# Reshaping a nanobody against LSm8

The target is U6 snRNA-associated Sm-like protein LSm8.

Target sequence: MTQALEPFVNRVVSVITSDGRNIVGTMKGFDQSINVILDECHERVYSTNRGVEQVILGLYIIRGDNVALVGELDEELEARLDLSSIKAEPLNECKT

Starting nanobody, numbered sequentially: EVQLVESGGGLVQPGRSLTLSCAASGFTGIGPLVTWYRQAPGKQRELVAFILGSLINYADSVKGRFTISRDNAKNSIYLQMNSLRPEDTALYYCAALEEDPDDPRDQTFYWGQGTQVTVSS

Predicted structure:
Amino acid sequence: MTQALEPFVNRVVSVITSDGRNIVGTMKGFDQSINVILDECHERVYSTNRGVEQVILGLYIIRGDNVALVGELDEELEARLDLSSIKAEPLNECKT
Amino acid sequence: EVQLVESGGGLVQPGRSLTLSCAASGFTGIGPLVTWYRQAPGKQRELVAFILGSLINYADSVKGRFTISRDNAKNSIYLQMNSLRPEDTALYYCAALEEDPDDPRDQTFYWGQGTQVTVSS
């Protein structure tokens, strides 16, 4: 489990939390409990009537019991996206 | 009240070593992520290292030369700096990021006053 995150270290990742948040930043480290430290990160807040809002977090802790999914971002594609034009429903909280 | 007090800075010759200390007290939440930042004259503040339990990370510029460590009995965090270079000259800050125990999304950043490290011939 914990070794699966090693390829993400120093990569820009998107983390989906169990409460439905999408947090994007550079993974600086993780531990055996999947506690994750992101740097230069922001939260992406989705809505049906406005574009994606970016809430700046900076250096941020995501506790392992709140990590649902981790994926690496395609930085070239991300550089071309206009998040202000993307509209979608927010993710629902995951029941655990 | 949260307090962070750095010590151990000074003037040293290139290639020498220093140990910085951070005395930390007053935290009320889950054990904080403790960081070392540095700021050289005319430059932006830069993350040097952090520690949260067994989770440790270093900036690329200091990997292999600097070691962060923790002494829970003394409530202290240390930065061992070896093979110092003139470019390590900076004001070094201890800082802490603490989660609210009732809401881990609410994280607060606390700063110390800094300790000066000068590396010159």

Nothing here has been assayed: all structures and binding effects are a model's predictions.

## CDR contacts with the target's strands

Trial 1. Is binding up, down or flat after T35M+N57Q+Q107L? Binder T35 grazes target L59, and N57 hydrogen-bonds to the backbone of target K28. Q107, in CDR3, rests against target Y60 and I61 and hydrogen-bonds to the latter's backbone.

Prediction: Far down, with no reliable pose. Leucine cannot make glutamine's side-chain hydrogen bond, which may contribute.

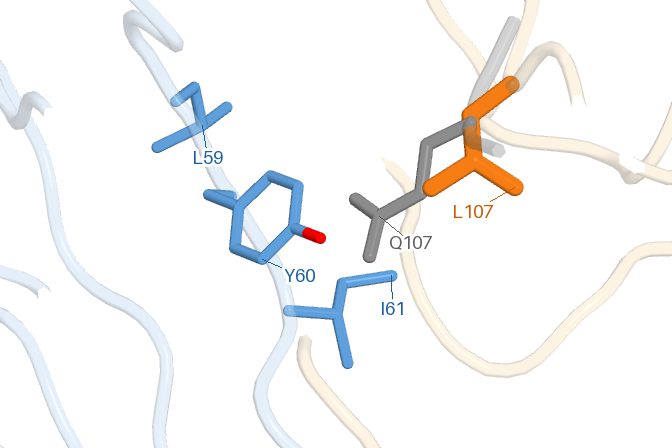
Q107L overlaid on the earlier pose by target L59, Y60 and I61, with the old side chain gray, the new one orange and target residues blue. The close-ups each come from a single predicted structure, whose polar contacts are dashed; the discussion ignores those that don't recur across predictions.

Trial 2. How does binding shift, if at all, with L33P+T35V? In CDR1, L33 lies against target I37, L59 and I61, while T35 just reaches target L59.

Prediction: It hardly shifts, so the starting design stays. Proline retains only target I61, but the pose moves, bringing framework Y37 to target D39 and L59, and framework L47 to target K28. These gains may offset lost CDR contacts.

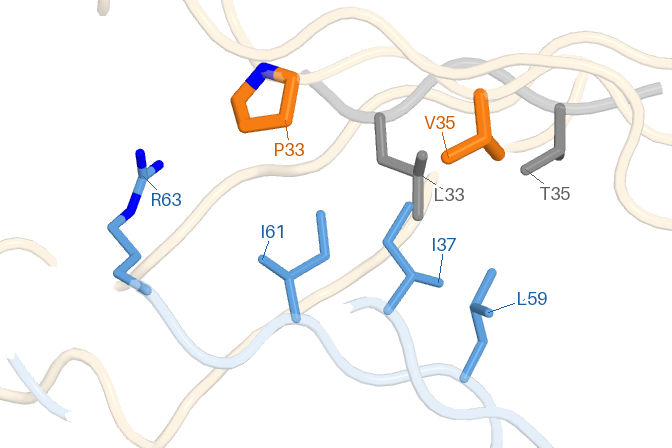
L33P+T35V with target I37, L59, I61 and R63.

Trial 3. Is the binder weaker or stronger with G31F+L52M? G31, in CDR1, brushes target R63; L52, in CDR2, only skims target I37, I61 and R63.

Prediction: Stronger, and both mutations carry forward. Binder M52 settles against target I37 and I61, binder P32 also meets that I61, and binder F31 makes no lasting contact. Flexible methionine may fit the hydrophobic patch better, though its effect is not isolated.

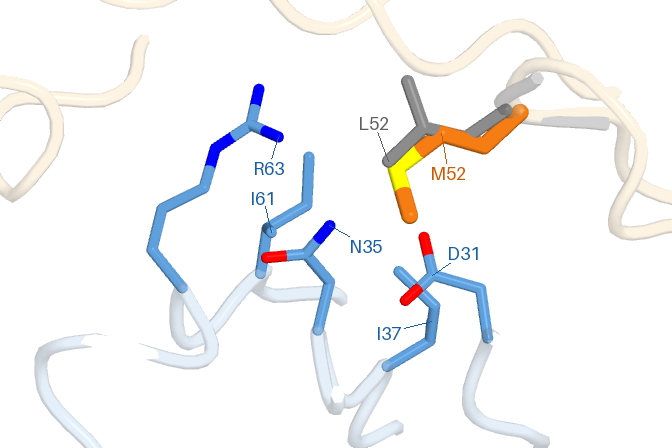
L52M with target D31, N35, I37, I61 and R63.

Trial 4. Could L55V+L97N give a tighter hold? L55, in CDR2, contacts target G29 and F30; L97, in CDR3, contacts target I61.

Prediction: No, a looser hold than the best design so far. Valine meets target G29, D31 and I37. Asparagine hydrogen-bonds to the backbone of target L59, which loses contact with binder F109. The polar bond may not repay the lost hydrophobic packing.

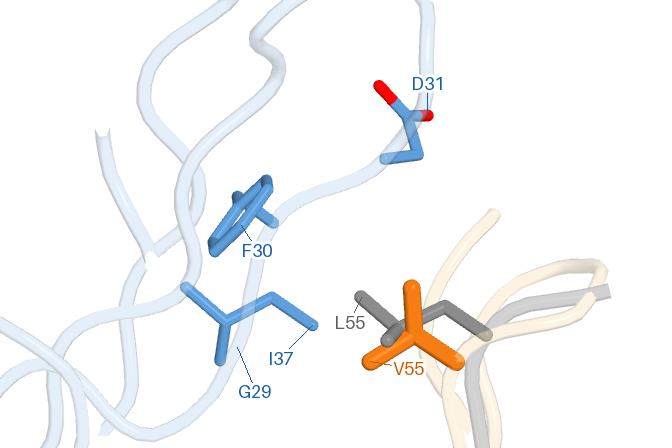
L55V with target G29, F30, D31 and I37.

Trial 5. Is L33I+S54R worth pursuing for binding? Binder L33 spans target I37, L59 and I61, whereas S54, in CDR2, has no regular partner.

Prediction: No, it binds far worse and finds no dependable pose. Isoleucine's branching near the backbone or arginine's bulk and charge could be responsible.

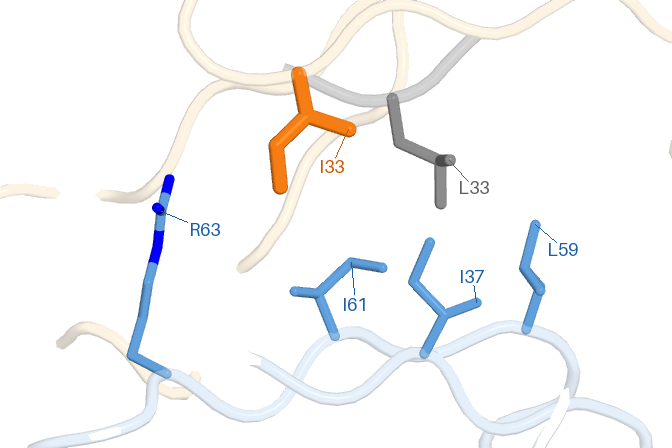
L33I with target I37, L59, I61 and R63.

## CDR3 and its charged partners

Trial 6. Does N57D+R105V+Q107M send binding up or down, or leave it flat? Binder N57 and Q107 hydrogen-bond to the target backbone at K28 and I61. Binder R105 forms a salt bridge with target D19, sits near the likewise positive target R21, and makes a backbone hydrogen bond to target Y60.

Prediction: Sharply down, without a convincing pose. Valine cannot form the salt bridge and methionine lacks glutamine's amide, so CDR3 may lose its anchoring.

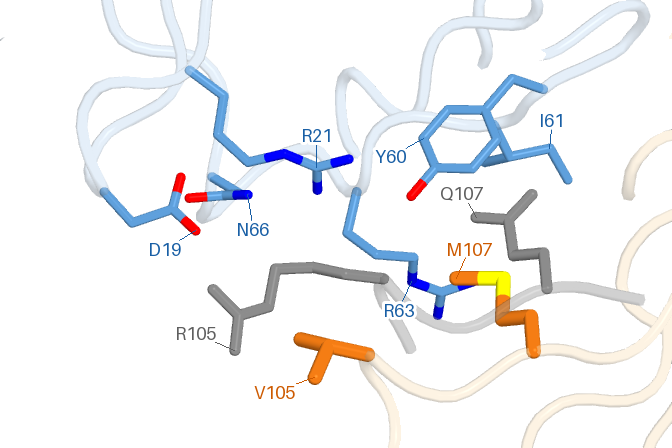
R105V+Q107M with target D19, R21, Y60 and I61.

Trial 7. What shift in binding, if any, comes with E99R+R105N? Binder E99 pairs with target R63, and binder R105 with target D19.

Prediction: A large downward shift, with the binder's placement uncertain. Neither salt bridge can survive, and the new arginine may repel target R63.

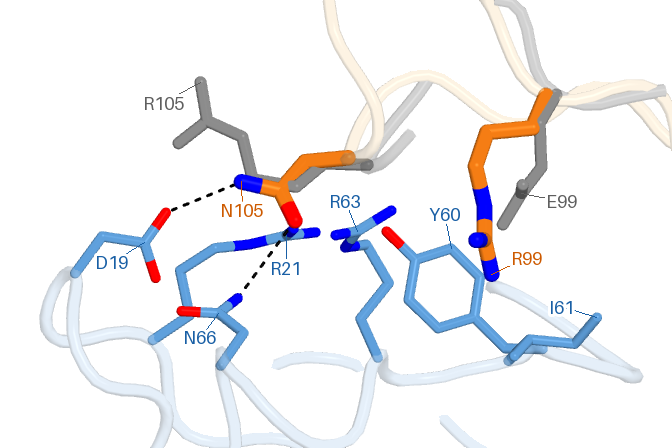
E99R+R105N with target D19, R21, Y60 and R63.

Trial 8. Weaker or stronger: the binder with L33F+R105E+Q107I? Its L33 covers target I37, L59 and I61, its R105 pairs with target D19, and its Q107 grips target Y60 and I61.

Prediction: Much weaker, and no trustworthy pose emerges. Phenylalanine may crowd the patch, glutamate may repel target D19, and isoleucine has no side-chain hydrogen bond to offer.

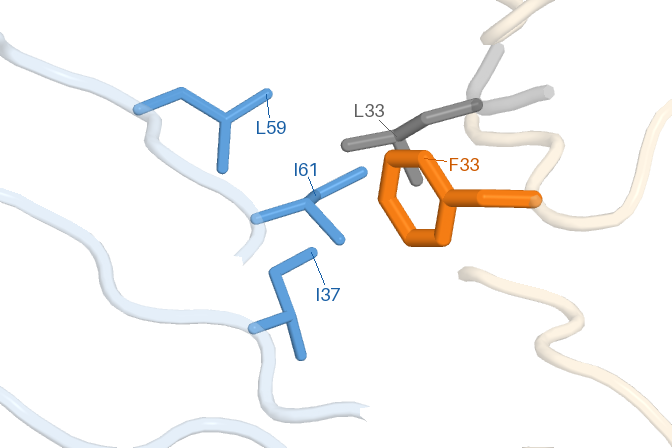
L33F with target I37, L59 and I61.

## CDR2 and the adjoining framework

Trial 9. Could M52L+D106E tighten the hold? Binder M52 touches target I37 and I61; D106, in CDR3, has no stable contact.

Prediction: No, the hold stays similar, and neither mutation is kept. Leucine retains target I61, while glutamate remains unengaged. The salt bridge to target D19 disappears, but gains such as binder L97 against target Y60 may compensate. Methionine at binder position 52 appears not to be essential.

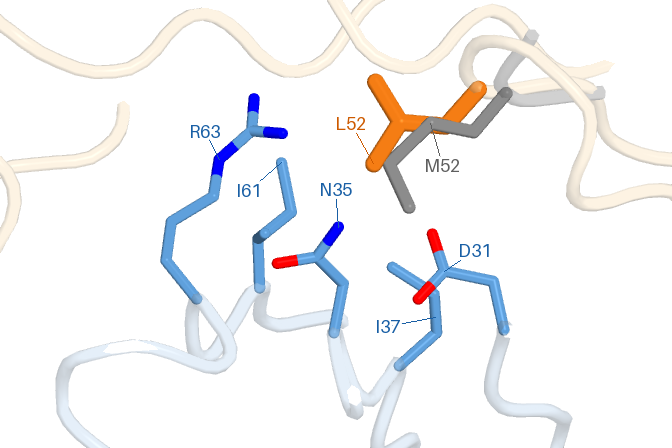
M52L with target D31, N35, I37, I61 and R63.

Trial 10. For binding, is F50S+L55V+F109L worth pursuing? In CDR2, F50 leans on target K28 and I37, and L55 on target G29 and F30. In CDR3, F109 touches target L59.

Prediction: Yes, it binds better and becomes the best design so far. Serine only grazes target I37, valine meets target D31, and leucine keeps target L59. Framework Y37 gains packing and a hydrogen bond with target D39, binder M52 reaches target N35, and binder R105 is no longer close to target R21. Smaller side chains may let the binder seat better. L55V also appears in the unfavorable trial 4, so the credit stays with the combination.

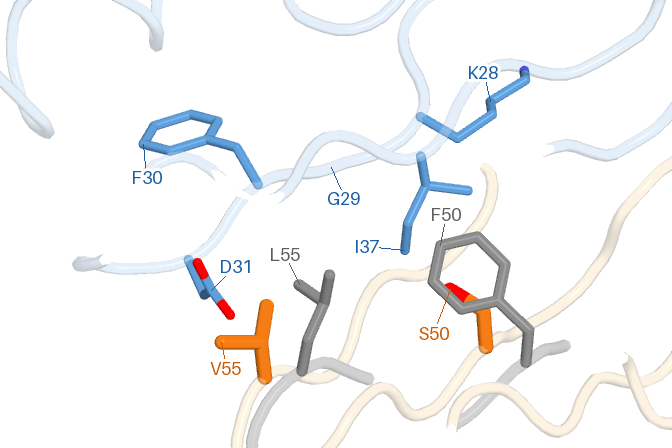
F50S+L55V with target K28, G29, F30, D31 and I37.

Trial 11. Up, down or flat: binding after P32G+S50F+L109Y? Binder P32 contacts target I61, binder S50 skims target I37, and binder L109 rests on target L59.

Prediction: Steeply down. Glycine loses its contact, tyrosine keeps target L59, and phenylalanine regains target K28 and I37. Binder Y37 and M52 lose their packing with target D39 and N35, respectively. Restored bulk may undo the previous seating, and glycine may loosen CDR1.

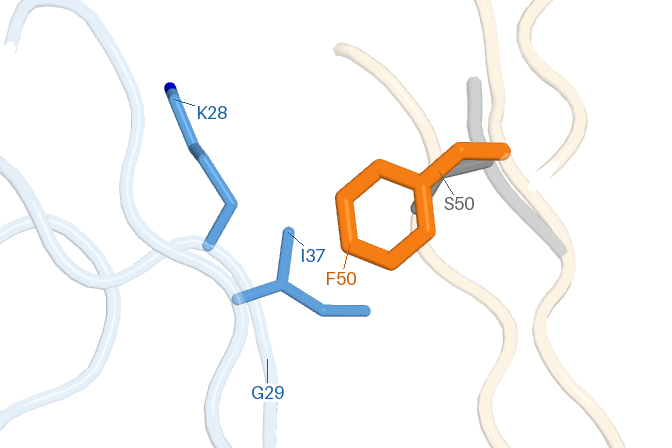
S50F with target K28, G29 and I37.

## Around the target's L59–R63 stretch

Trial 12. Does binding shift with P32A+E98R, and which way? Binder P32 sits against target I61; E98, in CDR3, has no consistent target partner.

Prediction: It shifts upward, and both mutations carry forward. Alanine scarcely reaches target I61 and arginine finds no steady partner, so the contacts do not explain the gain.

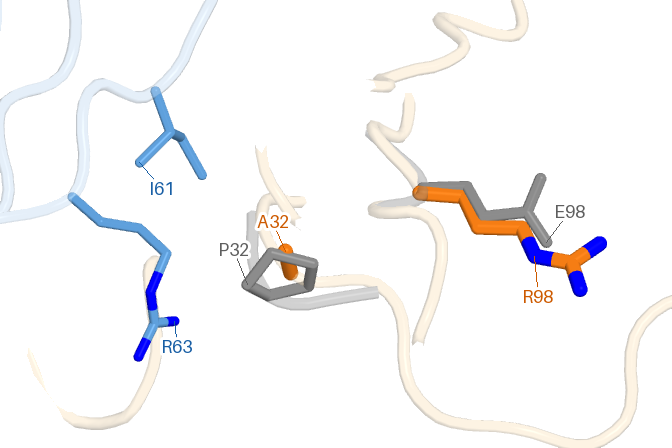
P32A+E98R with target I61 and R63.

Trial 13. Does S50K+Q107H+L109N make binding weaker or stronger? Binder S50 brushes target I37, binder Q107 engages target Y60 and I61, and binder L109 covers target L59.

Prediction: Far weaker, with no settled pose. Lysine and asparagine bring polar groups toward hydrophobic partners, and histidine may not reproduce glutamine's bond to the target backbone.

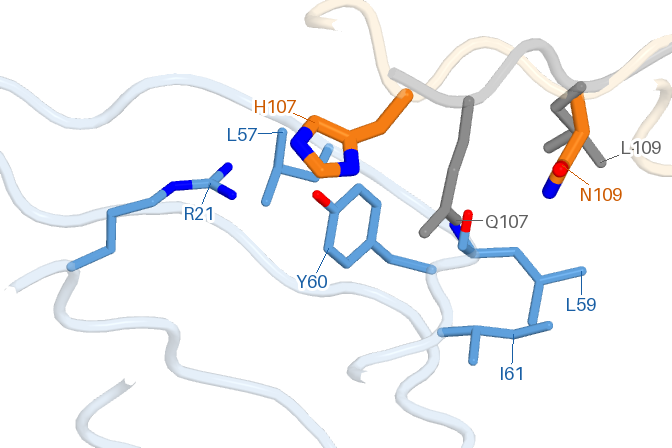
Q107H+L109N overlaid on the earlier pose by target L59, Y60 and I61.

Trial 14. Might P104Q+Q107F+L109W give a tighter hold? Along CDR3, P104 touches target R63, Q107 hydrogen-bonds to target I61, and L109 meets target L59.

Prediction: No, a much looser hold, and the binder cannot be placed reliably. Phenylalanine forfeits the hydrogen bond, and the two aromatic side chains may crowd this stretch.

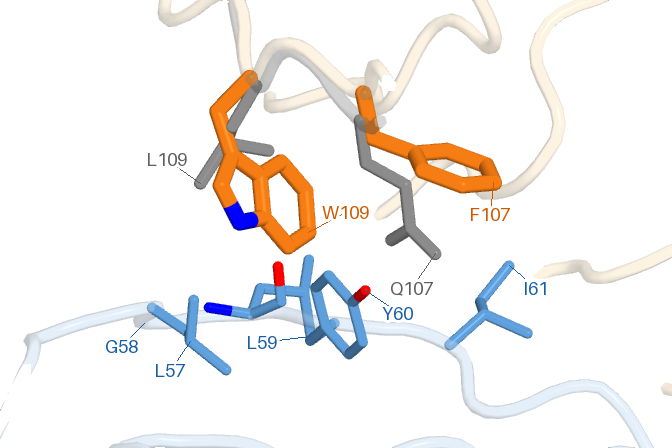
Q107F+L109W overlaid on the earlier pose by target L57 through I61.

Trial 15. Is T35V+P104W worth following up for binding? Binder T35 lightly touches target L59, and binder P104 lies against target R63.

Prediction: Not for binding, which is about unchanged, so the best design so far stays. Valine now presses on target L59, and tryptophan spreads over target I62, R63 and N66. Binder R105 again approaches target R21, so repulsion may offset the added packing.

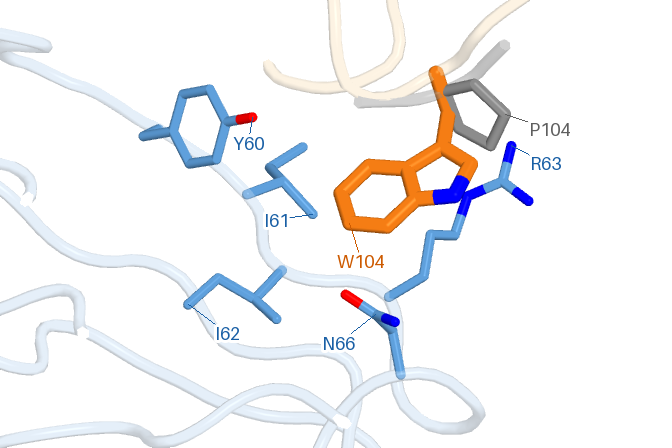
P104W with target Y60, I61, I62, R63 and N66.

Trial 16. After L33I+L109E, is binding up, down or flat? Binder L33 contacts target I37, L59 and I61, and binder L109 shares target L59.

Prediction: Far down. Isoleucine and framework Y37 both lose target L59, and framework L47 leaves target K28. Glutamate still touches target L59 and hydrogen-bonds to its backbone, but a charge beside this hydrophobic residue is probably costly. L33I also features in trial 5, so either mutation could be to blame.

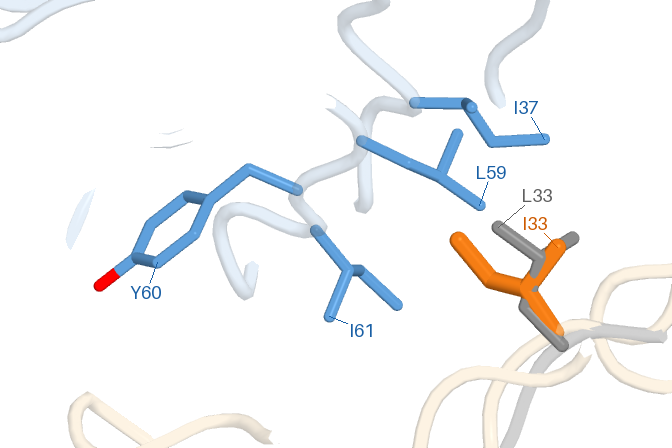
L33I with target I37, L59, Y60 and I61.

## The whole interface

The overall best design comes from trial 12 and carries G31F+P32A+F50S+L52M+L55V+E98R+F109L. It is predicted to bind far better than the start, with moderate confidence in the modelled interface.

Final sequence: EVQLVESGGGLVQPGRSLTLSCAASGFTGIFALVTWYRQAPGKQRELVASIMGSVINYADSVKGRFTISRDNAKNSIYLQMNSLRPEDTALYYCAALREDPDDPRDQTLYWGQGTQVTVSS

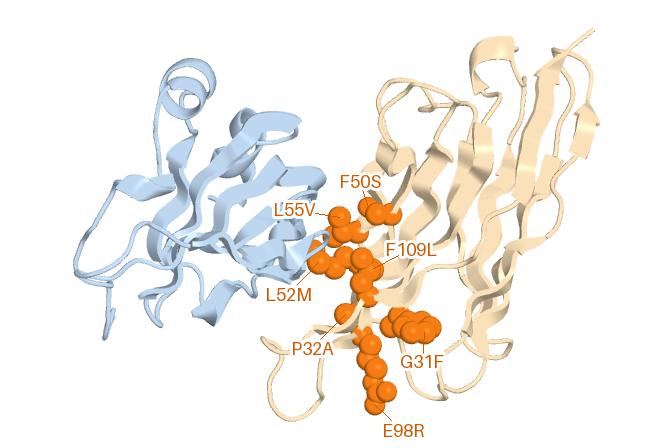
The final complex, with the target pale blue, the binder pale orange and side chains that differ from the start as orange spheres.

The predictions favor medium-sized hydrophobic side chains over target I37, L59 and I61, supplied by binder L33, M52, L97 and L109. They also favor the compact combination of binder S50, V55 and L109, with framework Y37 hydrogen-bonded to target D39 and framework L47 against target K28.

In CDR3, they favor glutamine at 107 for the backbone of target I61, an acid at 99 for target R63, and arginine at 105 for target D19. Every variant that replaces any of these fares far worse, although always alongside other mutations.

With the same caveat, the predictions argue against isoleucine or phenylalanine at binder position 33, bulk at 50, asparagine at 97, and polar or oversized side chains at 109.